Fitting a nanobody to a bacterial ferredoxin domain

How does a binder grip a surface where small nonpolar side chains and exposed backbone lie among charged groups? That is the problem at this site on a (2Fe-2S) ferredoxin domain-containing protein from Alphaproteobacteria, formed by a strand, a short helix and the loops around them. All structures and binding effects here are computed estimates that experiments would have to confirm.

Target sequence: MKRVRSNWQGAVLVCGKCQKKLKGGFGPKRKNSLTKELRAHCGLAKGRKGRLGIVEVKCLDICPKKAVVALNTNHSGVWQIIEPGSDMEHVTAALGIDCQAEPGS

Starting nanobody: QVQLVESGGGLVQPGGSLRLSCAASGFTISDYAMGWYRQAPGKQRELVARFYSDRPSKYADSVKGRFTISGDNAKNTVYLQMNSLKPEDTAVYYCNALDIRGIITRDGPRYWGQGTQVTVSS

The two are predicted to dock like this:
Amino acid sequence: MKRVRSNWQGAVLVCGKCQKKLKGGFGPKRKNSLTKELRAHCGLAKGRKGRLGIVEVKCLDICPKKAVVALNTNHSGVWQIIEPGSDMEHVTAALGIDCQAEPGS
Amino acid sequence: QVQLVESGGGLVQPGGSLRLSCAASGFTISDYAMGWYRQAPGKQRELVARFYSDRPSKYADSVKGRFTISGDNAKNTVYLQMNSLKPEDTAVYYCNALDIRGIITRDGPRYWGQGTQVTVSS
Repeated sequence: MKRVRSNWQGAVLVCGKCQKKLKGGFGPKRKNSLTKELRAHCGLAKGRKGRLGIVEVKCLDICPKKAVVALNTNHSGVWQIIEPGSDMEHVTAALGIDCQAEPGS
Repeated sequence: QVQLVESGGGLVQPGGSLRLSCAASGFTISDYAMGWYRQAPGKQRELVARFYSDRPSKYADSVKGRFTISGDNAKNTVYLQMNSLKPEDTAVYYCNALDIRGIITRDGPRYWGQGTQVTVSS
């Protein structure tokens, strides 16, 4: 058996329990999960072929009241608490991911 | 009162260099993600570079190797050194600051400068 190759240069971990409790809260009509909105903003495909993984984890043991906990594995010493309605430029800057969705990609 | 004041724009020939400055007042740049954005006529605004006090800077692919962002905490100023300039770098360049040290909220502090024109033309 061989190793599986990936294009990931890192990952963002997003608390799944936080997202389930919040039931959306992001995007233009606040219908999207943080995970979905990050992928859309960054133009990321799901799976190992994207340059950055967006991974839902079950629980991060930080239970904010109406927010989502997320972290960048490349800067894992700092976890972000992100409230609904936050825009993706701010969120991605705080996570230290510099993604720009290319028009027409 | 928060202000971001850009300077250093101008007209330059292809292959030339410019250094943009963004002097900040009313907050400490080490508490923020500082950035340079640009917008050319008819195009969407794009992130050029982002400076962090505690992690490596980030660059758009189109400027990697030519542009360098840096910060001077003592002067509360962020710089963009632009080398090997091309006509496609022509744009209005904006300084931006995003508060990243607290909880990220809808109304979290963010600030924009007025912009400085960079024109690369023979």

Residues are numbered sequentially along each chain, without an antibody numbering scheme. The nanobody's CDR3 loop lies along target strand residues I81 and I82 and reaches helix residues H90 and A94. Its CDR2 loop covers the end of that helix, and its framework meets target E89. Every change is in the binder, and each mutant is built on and compared with the running best, initially the starting nanobody.

Is I104V a predicted gain-of-affinity substitution?

Result: No, modelled affinity falls sharply. In CDR3, I104 forms backbone hydrogen bonds with target I81, E83 and S86, and rests against I82, H90 and A94. With valine, no reliable binding arrangement emerges. Valine can offer the same backbone bonds but is one carbon shorter, which suggests that the side chain must fill the space between strand and helix.

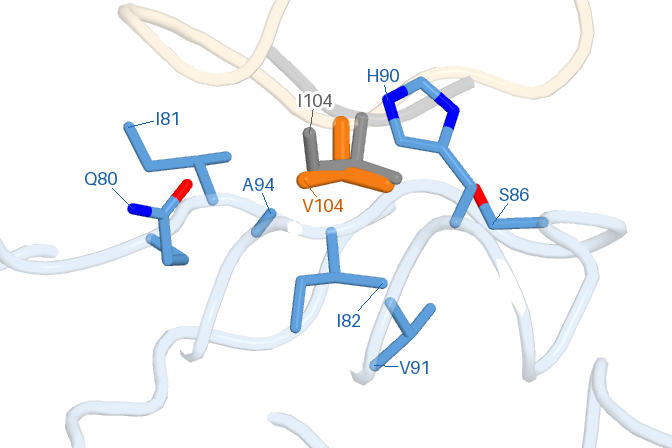
I104V beside target I82, H90 and A94, with the old side chain gray, the new one orange and target residues blue. Throughout, dashed lines are the polar contacts of just the one model drawn; some don't hold up in repeat predictions, and the text doesn't count them.

Classify the predicted effect of R106P on affinity: enhancing, neutral, or detrimental?

Result: Enhancing. R106 of CDR3 touches target G85 but brings its positive charge near target R30. Proline keeps the G85 contact and removes the like-charge pairing, although binder R110 stops leaning on target H90. Relief of repulsion is a likely cause, and proline may also stiffen the loop. R106P enters the running best.

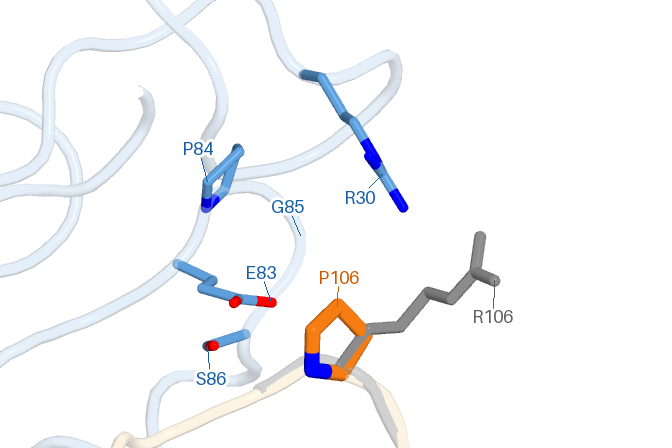
R106P with target R30, G85 and S86.

Say we engineer I100T/I103Y/I104P into the binder. Predicted gain, loss, or no real change in binding?

Result: A large loss. These CDR3 isoleucines normally cover target A94 (I100), I81 and E83 (I103), and the space between strand and helix (I104). The mutant cannot be placed with confidence. Proline lacks the backbone NH used in strand pairing, making it a suspect, but the three effects cannot be separated.

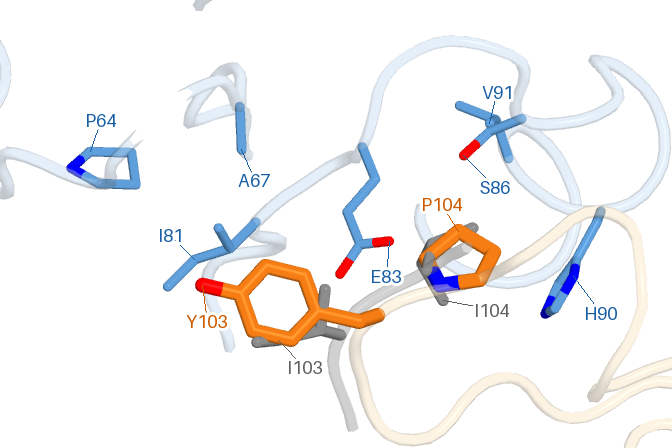
I104P and I103Y near target I81, E83 and H90.

For Y52R, in which direction does computed binding move?

Result: Steeply downward. Y52 in CDR2 lies over target A93 and G96 and hydrogen-bonds to the A93 backbone. Arginine yields no dependable model of the complex. A flexible, charged chain is probably a poor replacement for a flat ring on these small residues.

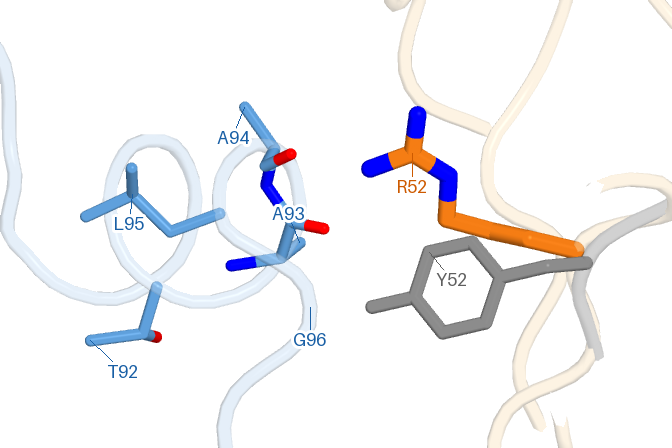
Y52R laid onto the earlier design's pose, near target A93 and G96.

Is I103T expected to raise affinity?

Result: No, predicted affinity is essentially unchanged. Threonine touches target I81 and E83 just as isoleucine does, and binder R110 settles against H90 again. This position apparently tolerates a smaller, more polar side chain. The running best keeps I103.

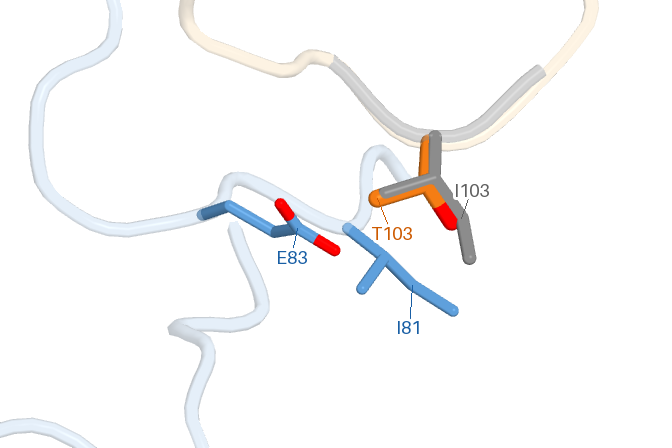
I103T beside target I81 and E83.

How does I103L classify in the predictions: enhancing, neutral, or detrimental?

Result: Detrimental. Leucine still meets target I81 and E83, so the contacts do not explain the drop. Isoleucine and threonine both branch next to the backbone, which suits an extended strand, and leucine's more distant branch may fit less well.

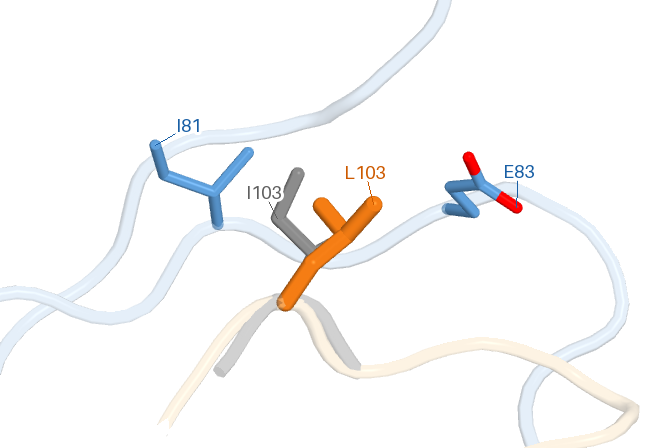
I103L against target I81 and E83.

Say we put A33M into the binder. Does the model show gain, loss, or no real change?

Result: A large loss of predicted binding. A33 in CDR1 only grazes target A93, and with methionine the nanobody finds no convincing position. A light contact need not mean spare room, and the longer chain may crowd its neighbours.

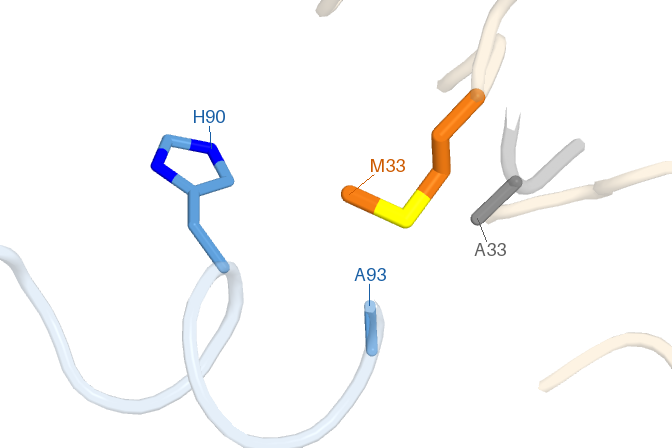
A33M near target H90 and A93.

For the I100L variant, which way does predicted binding go?

Result: Far downward. Leucine, like isoleucine, sits against target A94, so the contacts leave the decline unexplained. The two are equal in size and similarly nonpolar, which hints that exact shape matters at this CDR3 position.

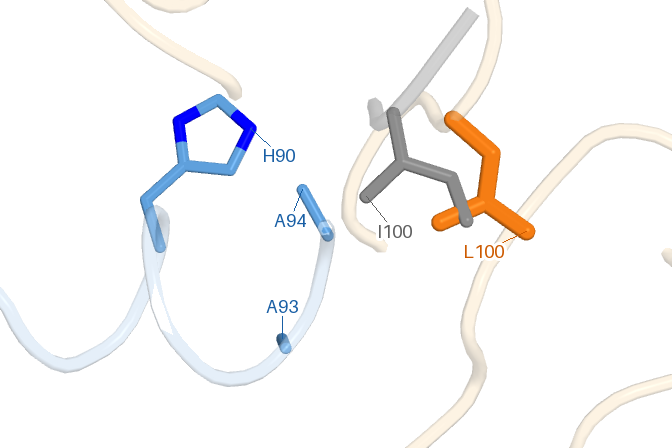
I100L with target H90, A93 and A94.

Is Y52T a gain-of-affinity substitution in the model?

Result: No, it reduces predicted affinity. Threonine makes no lasting target contact, giving up tyrosine's hold on A93 and G96. Binder R55 takes over the A93 backbone bond and the G96 contact, which may cushion the loss, while binder K64 loses a salt bridge to target D98.

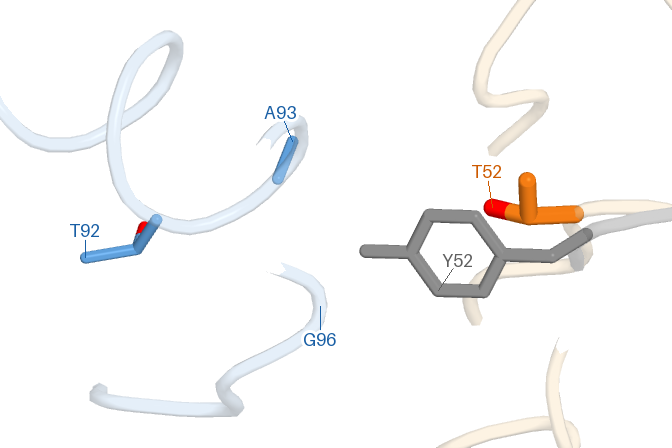
Y52T near target T92, A93 and G96.

Is the computed effect of D54E/Y59D/I103L on affinity enhancing, neutral, or detrimental?

Result: Detrimental. In CDR2, D54 and Y59 only brush target H75 and D98 respectively, and neither replacement holds a contact. L103 still meets I81 and E83, but the salt bridge from binder K64 to target D98 disappears. Added negative charge near D98 may be unfavorable, though I103L alone already lowers predicted binding.

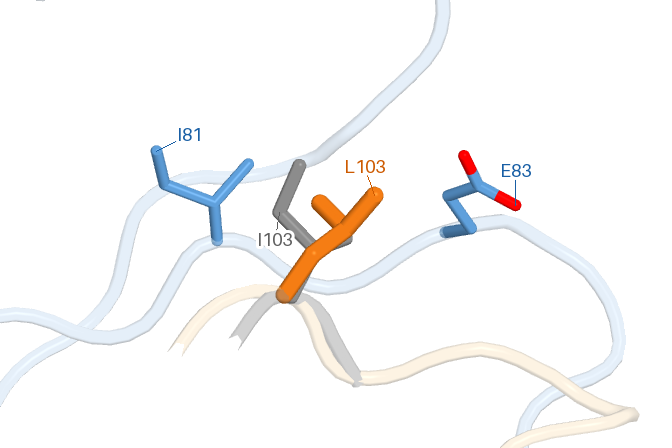
The I103L change of this mutant, beside target I81 and E83.

Say we introduce A33I/I100L/T105W. Expected gain, loss, or no real change in binding?

Result: A large loss. The original residues sit by target A93, A94 and E83 respectively, and the mutant has no trustworthy bound structure. I100L is very costly in the model even alone, so little can be concluded about the added bulk at position 33 or at 105 in CDR3.

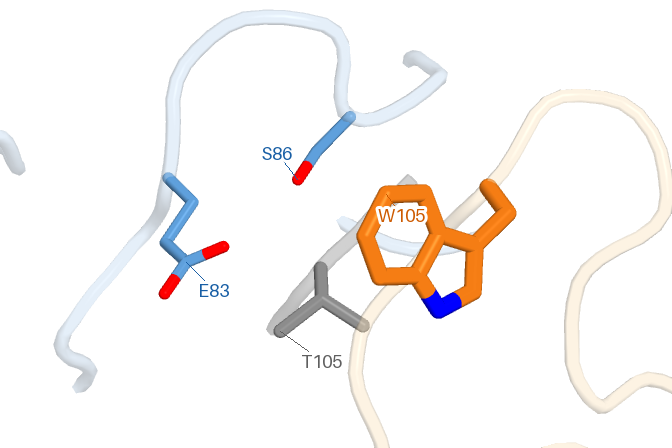
T105W laid onto the earlier design's pose, beside target E83 and S86.

For I103M, what is the direction of any change in predicted binding?

Result: No real movement either way. Methionine keeps the contacts with target I81 and E83. Since it is unbranched, a branch next to the backbone cannot be required here, and leucine's trouble may lie in its particular shape. I103 stays in the running best.

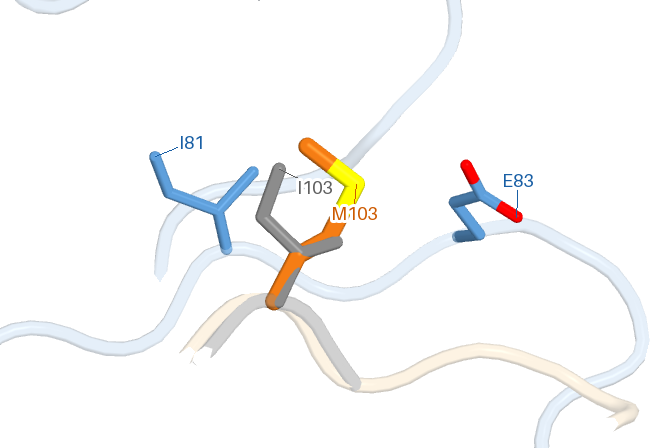
I103M alongside target I81 and E83.

Is Y52F predicted to improve affinity?

Result: No, computed affinity drops a long way. Phenylalanine still touches target A93, but without the hydroxyl it loses the backbone hydrogen bond. The G96 contact goes too, as does the packing of binder R50 on A93. The hydroxyl probably fixes the ring in place. Threonine may fare less badly because in that mutant R55 supplies the missing bond.

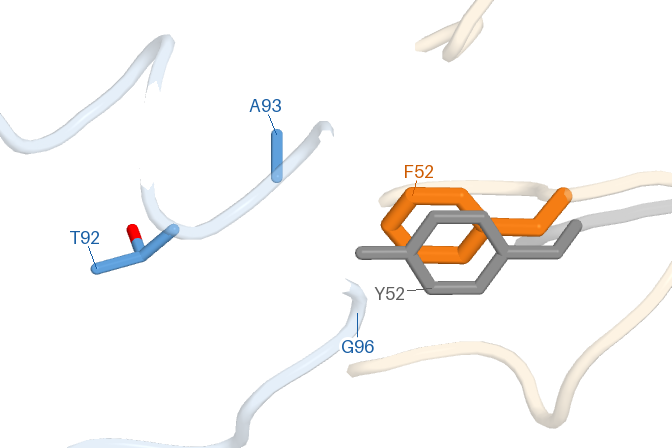
Y52F with target T92, A93 and G96.

Classify R55K/I100G/T105S by its modelled effect on affinity: enhancing, neutral, or detrimental?

Result: Strongly detrimental. R55 in CDR2 lies against target H75 and hydrogen-bonds to the A94 backbone, while I100 covers A94 and T105 touches E83. No credible complex forms once all three are replaced. Glycine removes a side chain that already looks sensitive, but this mutant isolates no single cause.

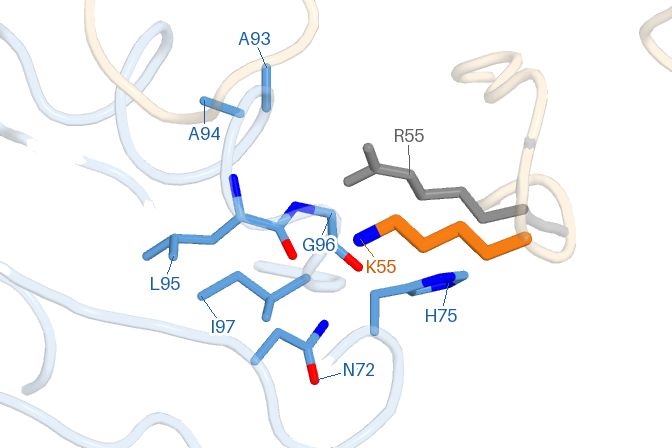
R55K laid onto the earlier design's pose, near target H75 and A94.

Say we engineer K58I into the binder. Gain, loss, or no real change in computed binding?

Result: Gain. In the running best, K58 of CDR2 hardly reaches target G96 and D98, whereas isoleucine nestles against G96, I97 and D98. Despite the acidic D98, this loop seems better served by a compact nonpolar group than by a mobile positive charge. K58I joins R106P in the running best.

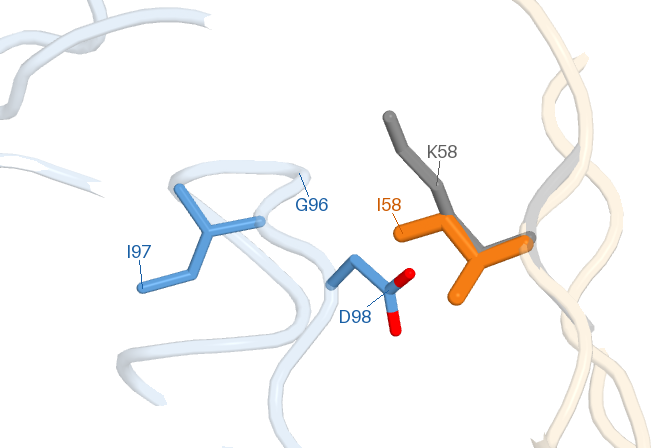
K58I beside target G96, I97 and D98.

For the L98Y/T105S/G108S variant, which way does modelled binding move?

Result: Upward. All three changes are in CDR3. Binder L98 touches only target H90, while tyrosine spreads across E89, H90 and A93. S105 keeps the E83 contact and adds a backbone hydrogen bond to S86, which binder P106 now touches too. S108, like the glycine it replaces, only skims H90. Wider helix coverage and a closer loop fit are both plausible causes, but no change can be credited alone. All three are carried forward.

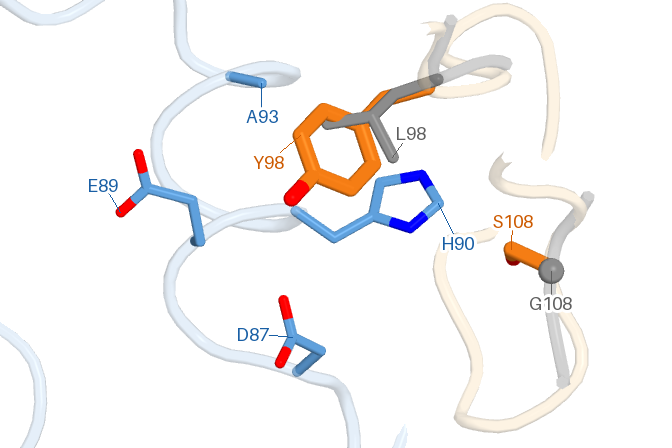
L98Y and G108S near target E89, H90 and A93.

Is A33M, made on this updated running best, a predicted gain-of-affinity substitution?

Result: No, it lowers modelled affinity. Methionine now presses on target A93, which alanine scarcely reaches, and binder R50 gains hydrogen bonds to E89, T92 and I97. However, binder Y52 loses its backbone bond to A93 and its packing on A93 and G96. Methionine appears to displace the tyrosine, and the new contacts do not make up for it.

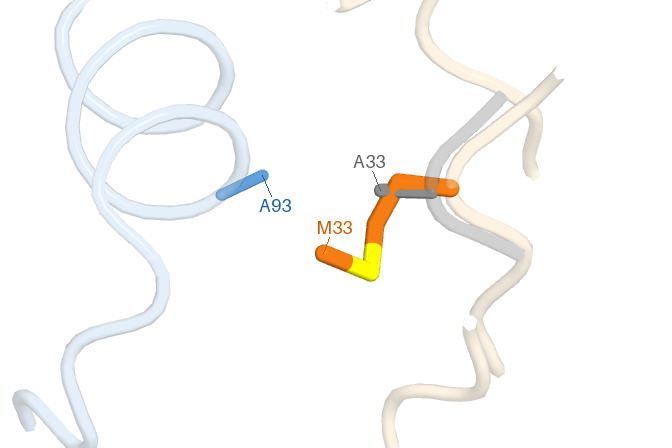
A33M next to target A93.

Is R55L/Y98E/P106R computed to be enhancing, neutral, or detrimental for affinity?

Result: Strongly detrimental. L55 keeps target H75 but loses the A94 backbone bond. Binder E98 retains only A93 of tyrosine's partners and brings negative charge toward the helix bearing E89. R106 gives up G85 and S86 and again approaches target R30. Binder Y37 also leaves E89 and S105 loses its bond to S86, although R110 regains H90. Charge repulsion and thinner packing probably both contribute.

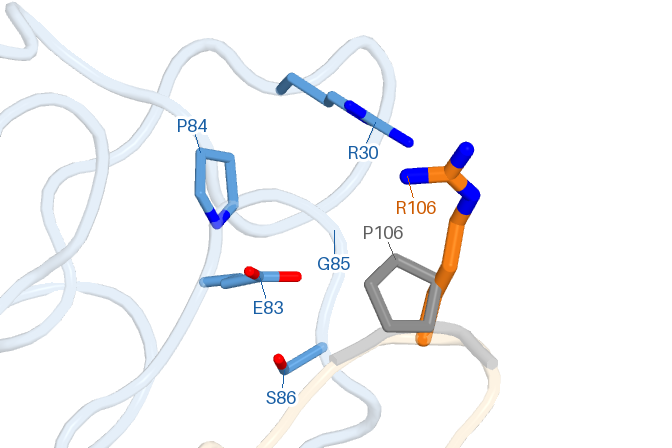
The P106R change of this mutant, with target R30, G85 and S86.

Say we make R55L alone. Predicted gain, loss, or no real change in binding?

Result: No real change. Leucine stays against target H75, and arginine's hydrogen bond to the A94 backbone appears dispensable. This points to Y98E, P106R or the combination as the source of the previous mutant's decline. The running best keeps R55.

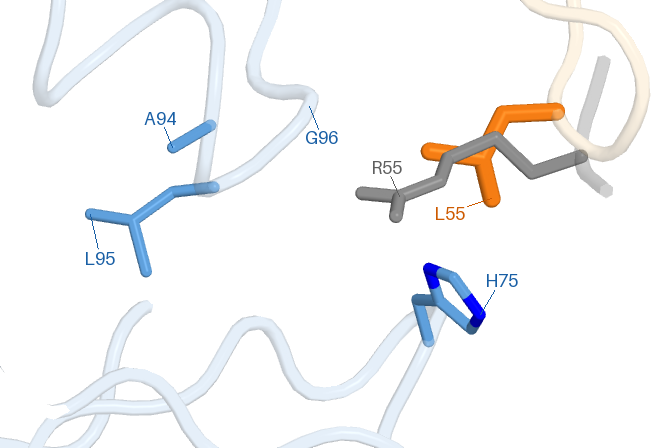
R55L near target H75 and A94.

The best design overall carries K58I/L98Y/T105S/R106P/G108S. It is predicted to bind far better than the starting nanobody, and its interface is modelled with confidence.

Final nanobody: QVQLVESGGGLVQPGGSLRLSCAASGFTISDYAMGWYRQAPGKQRELVARFYSDRPSIYADSVKGRFTISGDNAKNTVYLQMNSLKPEDTAVYYCNAYDIRGIISPDSPRYWGQGTQVTVSS

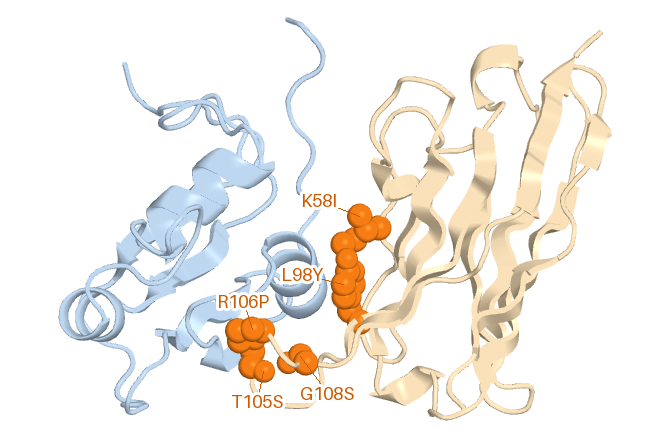
The whole final complex, with the target pale blue, the binder pale orange and side chains that differ from the start as orange spheres.

What does this target want from a binder? The predictions favor a CDR3 that pairs its backbone with target I81 and E83, with isoleucine at 104 wedged between strand and helix and another at 100 on A94. They favor tyrosine at 52, its ring over A93 and G96 and its hydroxyl available to the A93 backbone, with a small residue at 33 to leave it room. Isoleucine at 58 suits the target's G96 to D98 loop, and proline at 106 suits G85. Tyrosine at 98 across the helix is favored in company with serines at 105 and 108. In the final model, binder Y37 and R50 also provide polar partners for target E89.

There is some freedom at 55, which accepts leucine, and at 103, which accepts threonine or methionine but not leucine. The predictions argue against positive charge near target R30, methionine at 33 and, less certainly, an acidic residue at 98. They also warn against seemingly mild swaps at 52, 100 and 104, where losing one hydroxyl, moving one branch or trimming one carbon sharply lowers modelled binding.